Engineer: The surface this nanobody covers is mostly helical, with acidic side chains scattered among hydrophobic ones. It belongs to a HEAT repeat domain-containing protein from Paenibacillaceae, and the sequence may be just one domain.

Target: MNVEGNPIEQWEKLVEILLDERASDAEQDDAAMDLSEYSHKNVVKALLTISNHDSTDDMIKASCGESLAMILVNNDRFDNEIYNQLRGIAKIEFESYIRLKKNDWKTYLNT

Starting nanobody: QVQLVESGGGLVQPGGSLRLSCAASGFTFGEYNMIWVRQAPGKGPEWIAYIFLGGAISRDDSTKGRFTISRDNAKNTLYLQMTSLKPEDTALYYCARREKGFSNLGYRGPGTQVTVSS

Predicted structure:
Amino acid sequence: MNVEGNPIEQWEKLVEILLDERASDAEQDDAAMDLSEYSHKNVVKALLTISNHDSTDDMIKASCGESLAMILVNNDRFDNEIYNQLRGIAKIEFESYIRLKKNDWKTYLNT
Amino acid sequence: QVQLVESGGGLVQPGGSLRLSCAASGFTFGEYNMIWVRQAPGKGPEWIAYIFLGGAISRDDSTKGRFTISRDNAKNTLYLQMTSLKPEDTALYYCARREKGFSNLGYRGPGTQVTVSS
């Protein structure tokens, strides 16, 4: 049961793996990629947290950036608050996905 | 119809170099993240290097500085440049299109054998 007394959802399990410092890089990366299916605020928060975590492997940060872009494209709404928190490799991969899948949003990228 | 075909493997002495190629067809190559994987006899798959859409590269620490992944989207080809080869690099090397689920290598090639032996 989650803190709301409901059955634990798949995205909650994936967020736990993504944030678990004891998980392997492969497990964290799989979680980061799979979370692109969910637009829940806690999914977005977890992806942002890991993408900005300096000691996290670049593979995982890149996947977080790409998954955040996927979430925004799936919701068909660009979110400057998310974008402005991205840096480094996560930002690069976020922007690459936007240019590939939603090129008309390129005007939002780094002005 | 997705196809990935590796080439460039062979027998090489320790300290030698090889350049592996992976020719892709049946999909829009430039739209996918790509990965090199190796598998030695009796061992599970080992992810060697990733290359992302934006050009980001992640490499396993054990091959850091010796192996370089690159891609040429115009030629639909992925590359792995290997230098300073060691006997422990002996394995079947294959490329894969990165899919969700890290353990899921659904679209991979048959591989090219690299054997490092004196």
């Amino acid at each position: 049961m989650n803190v709301e007394g409901n059955p634990i959802e798949q995205w909650e399990k994936l967020v736990e793996i993504l944030l678990d410092e004891r998980a392997s890089d492969a497990e964290q990366d799989d979680a980061a990629m799979d979370l692109s299916e969910y637009s829940h605020k806690n999914v977005v928060k977890a992806l942002l947290t890991i993408s900005n975590h300096d000691s996290t492997d670049d593979m995982i940060k890149a996947s977080c950036g790409e998954s955040l872009a996927m979430i925004l494209v799936n919701n068909d709404r660009f979110d400057n608050e998310i974008y402005n928190q991205l840096r480094g490799i996560a930002k690069i991969e976020f922007e690459s996905y936007i240019r590939l899948k939603k090129n008309d949003w390129k005007t939002y990228l780094n002005t | 119809q997705v196809q990935l075909v590796e080439s460039g493997g062979g027998l090489v002495q320790p300290g030698g170099s090889l350049r592996l190629s992976c020719a892709a067809s049946g999909f829009t190559f430039g739209e996918y993240n790509m990965i090199w994987v190796r598998q030695a006899p009796g061992k599970g798959p080992e992810w060697i290097a990733y290359i992302f859409l934006g050009g980001a590269i992640s490499r396993d620490d054990s091959t850091k500085g010796r192996f370089t992944i690159s891609r040429d989207n115009a030629k639909n080809t992925l590359y792995l440049q290997m230098t300073s080869l060691k006997p422990e690099d002996t394995a079947l090397y294959y490329c894969a299109r990165r899919e969700k689920g890290f353990s899921n290598l659904g679209y991979r090639g048959p591989g090219t054998q690299v054997t490092v032996s004196s």

Analyst: All structures and outcomes here come from prediction, with no measured affinities behind them. Numbering runs sequentially along each chain, without an antibody scheme. Each step is compared with the parent, meaning the best design so far.

Engineer: What does Ala56Arg, in the binder's CDR2, do?

Analyst: Predicted binding is weaker. Ala56 rests against target Ile89 and Glu93, and its backbone hydrogen-bonds to Glu93. Arginine might seem a natural partner for that glutamate, but it cannot be placed reliably, so crowding is only a possible explanation.

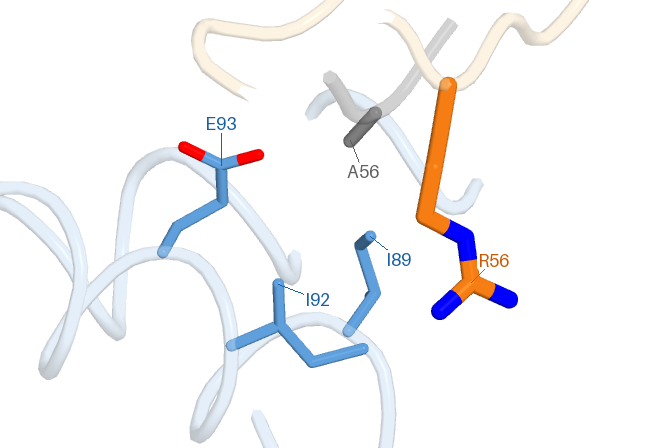
Ala56Arg is shown near target Ile89, Ile92 and Glu93, with the old side chain gray, the new one orange and target residues blue. Here and below, any dashes link polar atoms that lie close in one sampled model; the text follows the consensus of the predictions, so the two can differ.

Engineer: And a smaller residue there, Ala56Gly?

Analyst: That is also a predicted loss, with the new geometry uncertain. Glycine removes the methyl group available for packing against target Ile89 and loosens a backbone that bonds to Glu93. Either effect could matter.

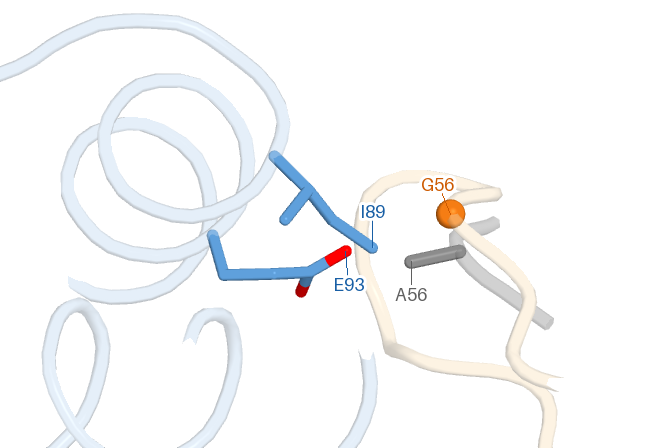
Ala56Gly is shown with target Ile89 and Glu93.

Engineer: How does Ser58Arg fare, further along CDR2?

Analyst: Predicted affinity is lower. Ser58 hydrogen-bonds to target Asp57 and lies against Met59. No dependable arrangement emerges for arginine. A short hydroxyl side chain may fit this spot better than a long one, even one whose charge complements the aspartate.

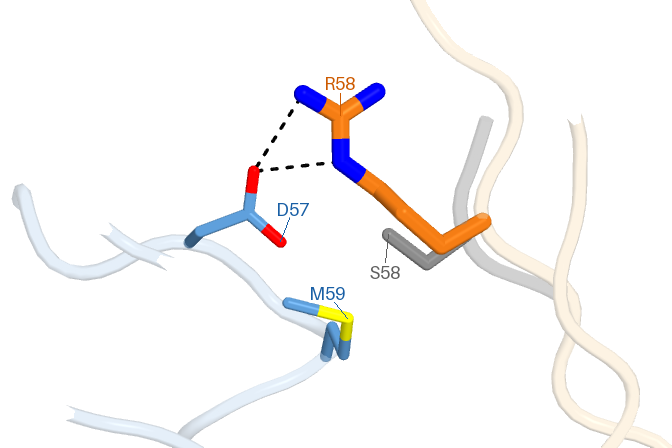
Ser58Arg appears beside target Asp57 and Met59.

Engineer: What about Phe102Tyr in CDR3?

Analyst: Predicted binding is about the same, so the parent stays. Phe102 packs against target Asp30 and bonds to it through the backbone, whereas tyrosine only grazes Asp30 and Asp34. The contacts don't explain why this costs so little.

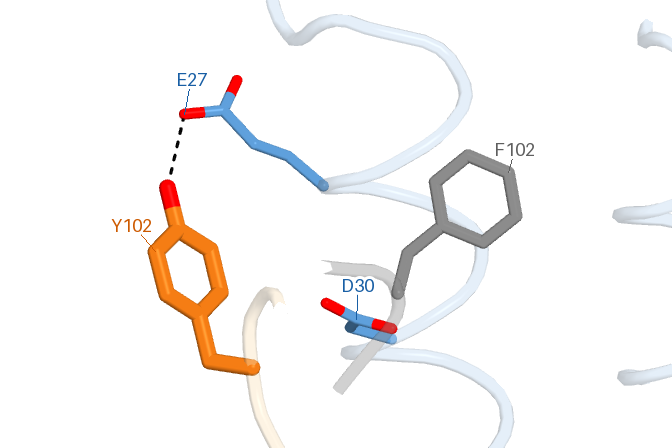
Phe102Tyr is shown with target Glu27 and Asp30, the old binder overlaid on the new pose.

Engineer: In the same loop, what happens with Lys100Ile?

Analyst: It weakens predicted binding. Lys100 makes a hydrogen bond to target Ser36 and a salt bridge with Glu37. Where isoleucine would sit is unclear, but its hydrocarbon side chain can make neither interaction, which plausibly accounts for the loss.

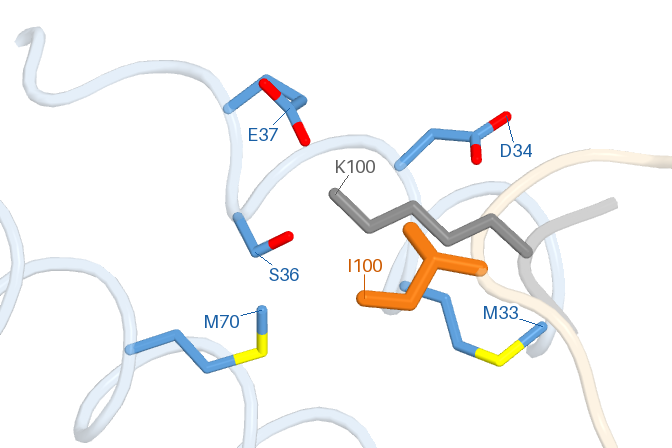
Lys100Ile is drawn among target Met33, Asp34, Ser36, Glu37 and Met70.

Engineer: Back in CDR2, how does Ala56Phe compare?

Analyst: Predicted affinity falls. A ring could in principle extend alanine's packing on target Ile89, but the modelling gives it no trustworthy position. With arginine, glycine and phenylalanine all behind alanine, this parent seems to prefer a small side chain to a large one or none.

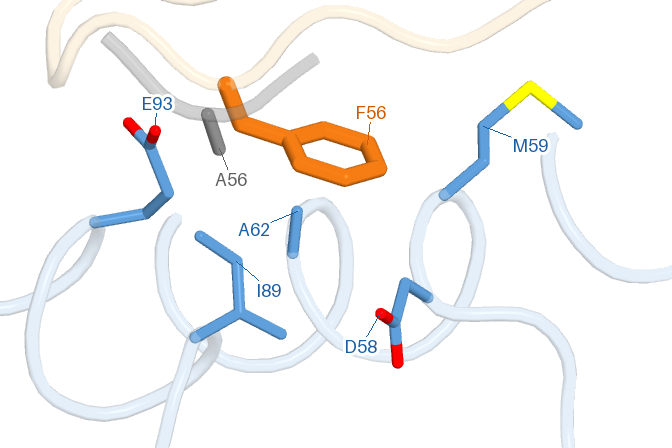
Ala56Phe is shown with target Asp58, Met59, Ala62, Ile89 and Glu93.

Engineer: And Phe52Tyr, which adds a hydroxyl to a CDR2 ring?

Analyst: The result is a predicted loss. Phe52 lies against target Met59, Ala62 and Glu93. Tyrosine's contacts are uncertain, though its hydroxyl would need extra room and a hydrogen-bond partner, which this partly nonpolar patch may not offer in the right place.

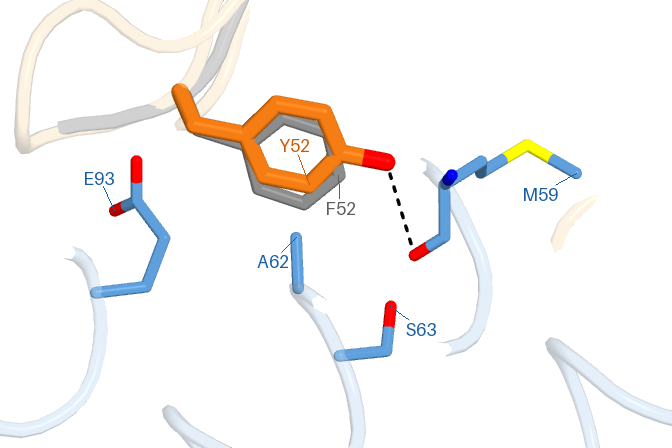
Phe52Tyr appears with target Met59, Ala62, Ser63 and Glu93.

Engineer: What does Glu99Ile do in CDR3?

Analyst: Binding is predicted to be weaker. Glu99 only brushes target Met33, and isoleucine has no reliable placement, so the contacts leave this unexplained. An effect on loop shape is conceivable, since binder Arg98 and Lys100 on either side both engage the target.

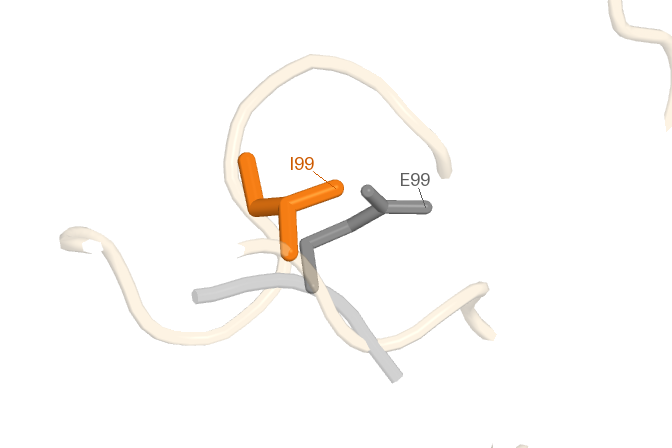
Glu99Ile is shown with no target residue near enough to draw.

Engineer: How about a larger ring in CDR2, Phe52Trp?

Analyst: Predicted affinity is lower, and the variant's binding geometry is unresolved. Tryptophan and tyrosine both add bulk and a polar group, so I infer that the patch around target Met59 and Ala62 suits a plain phenyl ring.

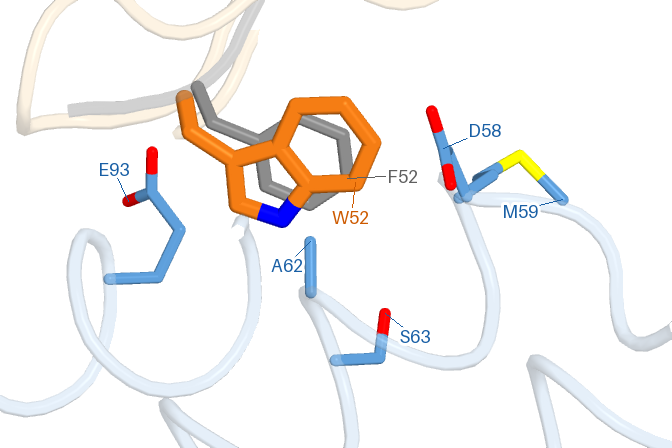
Phe52Trp is drawn with target Asp58, Met59, Ala62, Ser63 and Glu93.

Engineer: What follows from Arg98Asn, near the start of CDR3?

Analyst: Predicted binding is far weaker. Arg98 forms a salt bridge with target Asp29, packs against Met33 and hydrogen-bonds to Ser63. Asparagine cannot be positioned with confidence, but it is neutral and much shorter, so it probably cannot span those partners.

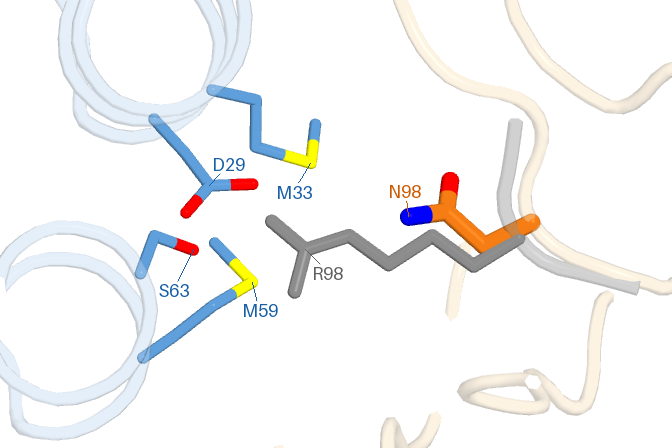
Arg98Asn is shown among target Asp29, Met33, Met59 and Ser63.

Engineer: And Gly55Thr in CDR2?

Analyst: That is a predicted gain, and this design becomes the parent. Gly55 hardly meets target Glu93, while Thr55 makes a backbone hydrogen bond to it. Binder Leu53 also gains packing on target Leu100, while binder Ala56 loses its contacts with Ile89 and Glu93. The loop appears to shift its hold, so the benefit may extend beyond threonine itself.

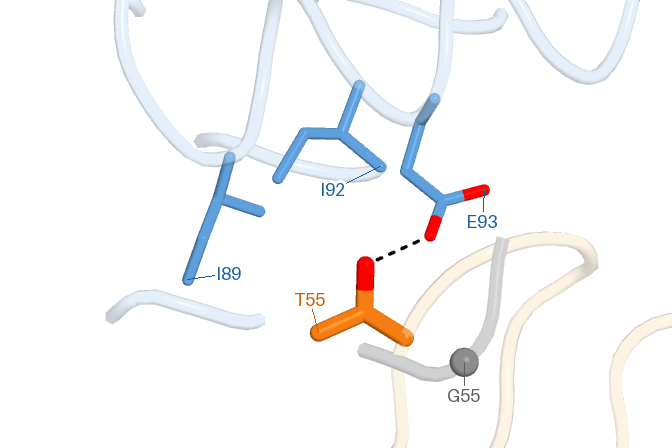
Gly55Thr appears beside target Ile89, Ile92 and Glu93.

Engineer: With Thr55 carried forward, what does Asn104Asp do in CDR3?

Analyst: Predicted affinity is essentially unchanged, and the mutation is not kept. Asn104 just skims target Asp30, and aspartate has no consistent target contact. The added negative charge may be too far out to matter.

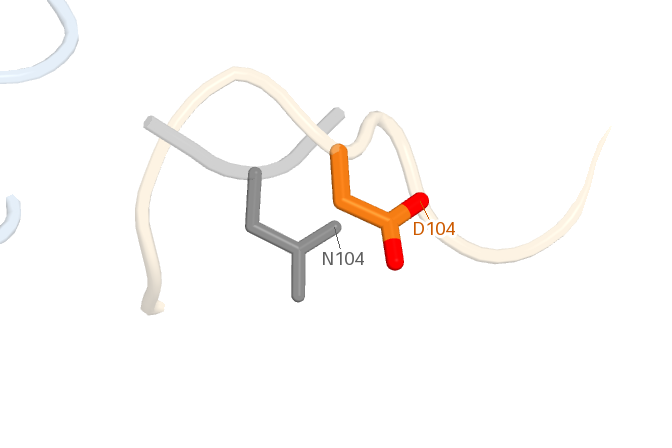
Asn104Asp is shown without target residues, none being close enough to draw.

Engineer: What about Arg59His, at the end of CDR2?

Analyst: Predicted binding stays about level, so arginine remains. Arg59 forms salt bridges with target Asp25 and Asp57, which histidine scarcely reaches. The contacts alone don't explain this tolerance, although salt bridges exposed to water often contribute little.

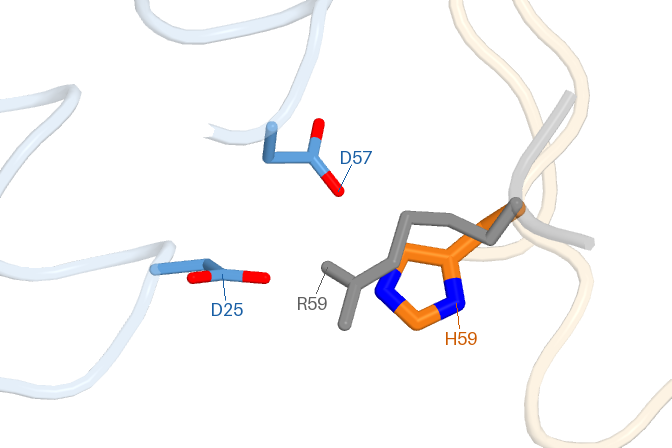
Arg59His is drawn with target Asp25 and Asp57.

Engineer: Returning to CDR3, how does Asn104Thr fare?

Analyst: There is no appreciable change in predicted affinity, and the parent stands. Threonine, like asparagine, makes only glancing contact with target Asp30. Together with the aspartate result, that suggests a peripheral position.

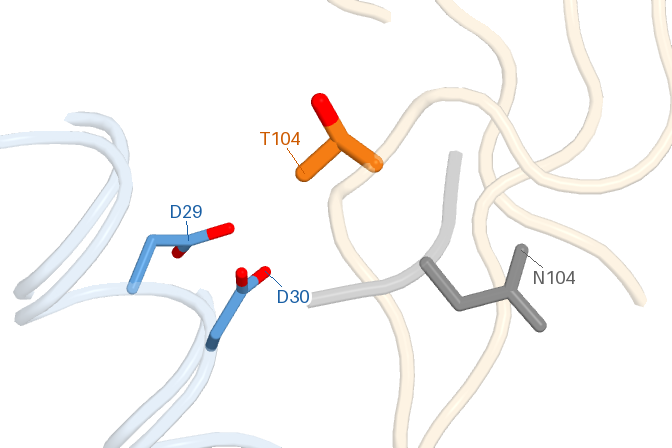
Asn104Thr is shown with target Asp29 and Asp30, the old binder overlaid on the new pose.

Engineer: And a polar replacement in CDR3, Lys100Asn?

Analyst: Predicted binding is weaker. In this parent, Lys100 pairs with target Glu37 and packs against Met70. Asparagine loses both contacts and only grazes target Met33 and Asp34. Since isoleucine also falls short, lysine's positive charge and reach are probably what count.

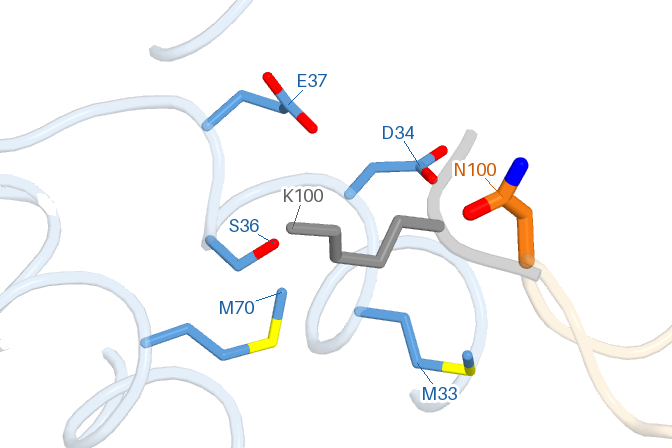
Lys100Asn appears among target Met33, Asp34, Ser36, Glu37 and Met70.

Engineer: Over in CDR1, what does Asn33Thr do?

Analyst: Predicted affinity is much the same, so it is not adopted. Asn33 hydrogen-bonds to target Glu66, which threonine only brushes. Binder Arg59 picks up packing on target Met59. That may offset the lost bond, or the bond may be worth little.

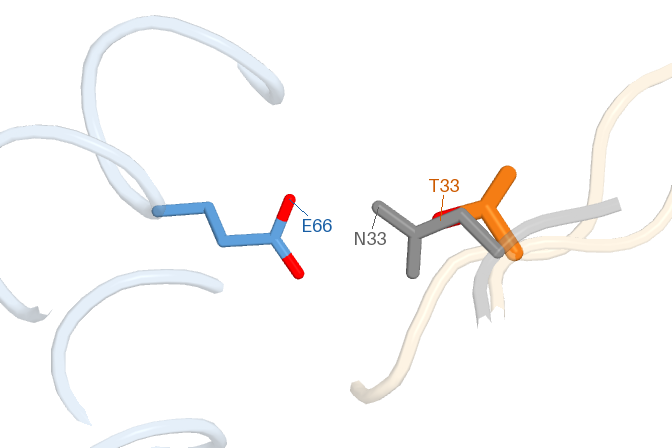
Asn33Thr is shown beside target Glu66.

Engineer: How does Leu53His in CDR2 compare?

Analyst: It brings a predicted loss. Leu53 lies across target Ser96, Tyr97 and Leu100, with a backbone hydrogen bond to Glu93. Histidine retains only the Leu100 contact. Its flat, more polar ring seems to match this helix face less well than leucine's branched hydrocarbon.

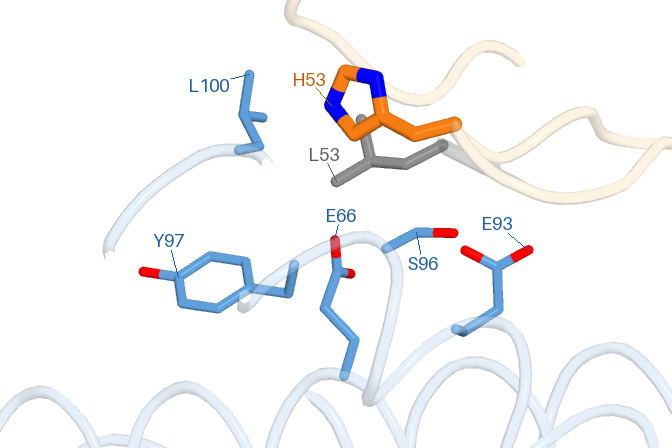
Leu53His is drawn with target Glu66, Glu93, Ser96, Tyr97 and Leu100.

Engineer: What happens with Asn33Val in CDR1?

Analyst: Predicted binding is stronger, and the mutation is kept. Valine gives up asparagine's hydrogen bond and hardly contacts target Glu66. Binder Arg98 now forms a salt bridge with Glu66 in place of Asp29, and binder Arg59 packs against target Met59. Threonine brings that packing too, without a gain, so the switched salt bridge is the likelier cause. Valine has threonine's shape but no hydroxyl, which may leave Glu66 freer to pair with arginine.

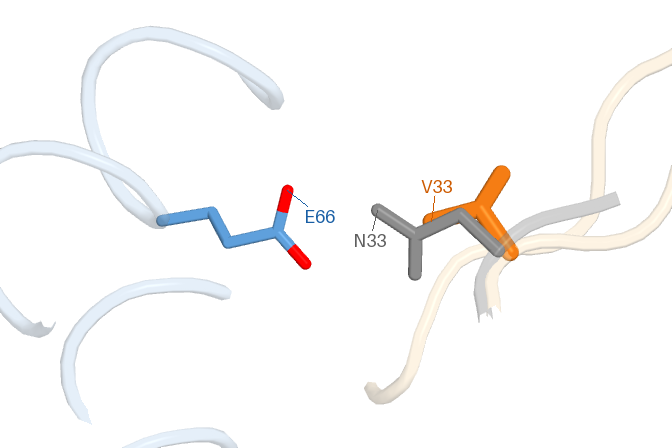
Asn33Val is shown beside target Glu66.

Engineer: Which design comes out best overall?

Analyst: Asn33Val/Gly55Thr. Its predicted binding is far stronger than the starting design's, though confidence in the modelled interface is moderate.

Final nanobody: QVQLVESGGGLVQPGGSLRLSCAASGFTFGEYVMIWVRQAPGKGPEWIAYIFLGTAISRDDSTKGRFTISRDNAKNTLYLQMTSLKPEDTALYYCARREKGFSNLGYRGPGTQVTVSS

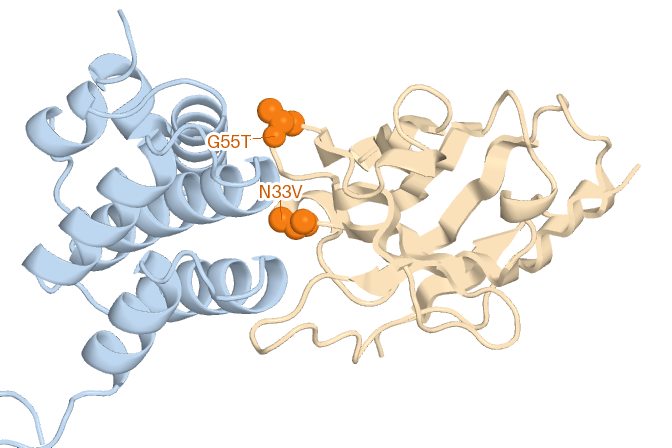
The whole final complex is shown with the target pale blue, the binder pale orange and the Asn33Val/Gly55Thr side chains as orange spheres.

Engineer: So what does this target want from a binder?

Analyst: The predictions favor long, positive side chains in CDR3, with Arg98 reaching target Met33, Ser63 and Glu66, and Lys100 pairing with Glu37. In CDR2 they favor closely fitted hydrophobic residues, with Phe52 on target Met59 and Ala62, and Leu53 on Ser96 and Tyr97. The backbone of binder residues 53 to 55 hydrogen-bonds to target Glu93, while Thr55 adds a side-chain bond to it and packs against Ile92. At binder position 33, small, nonpolar valine is preferred.

Binder positions 59, 102 and 104 tolerate the replacements tried. The predictions argue against making Arg98 or Lys100 short and neutral, enlarging Phe52, or putting histidine at 53 or isoleucine at 99. In the starting design, they also favor keeping Ala56 and Ser58. Arginine at either is a predicted loss despite nearby target acids, so positive charge appears to help only where the side chain also fits.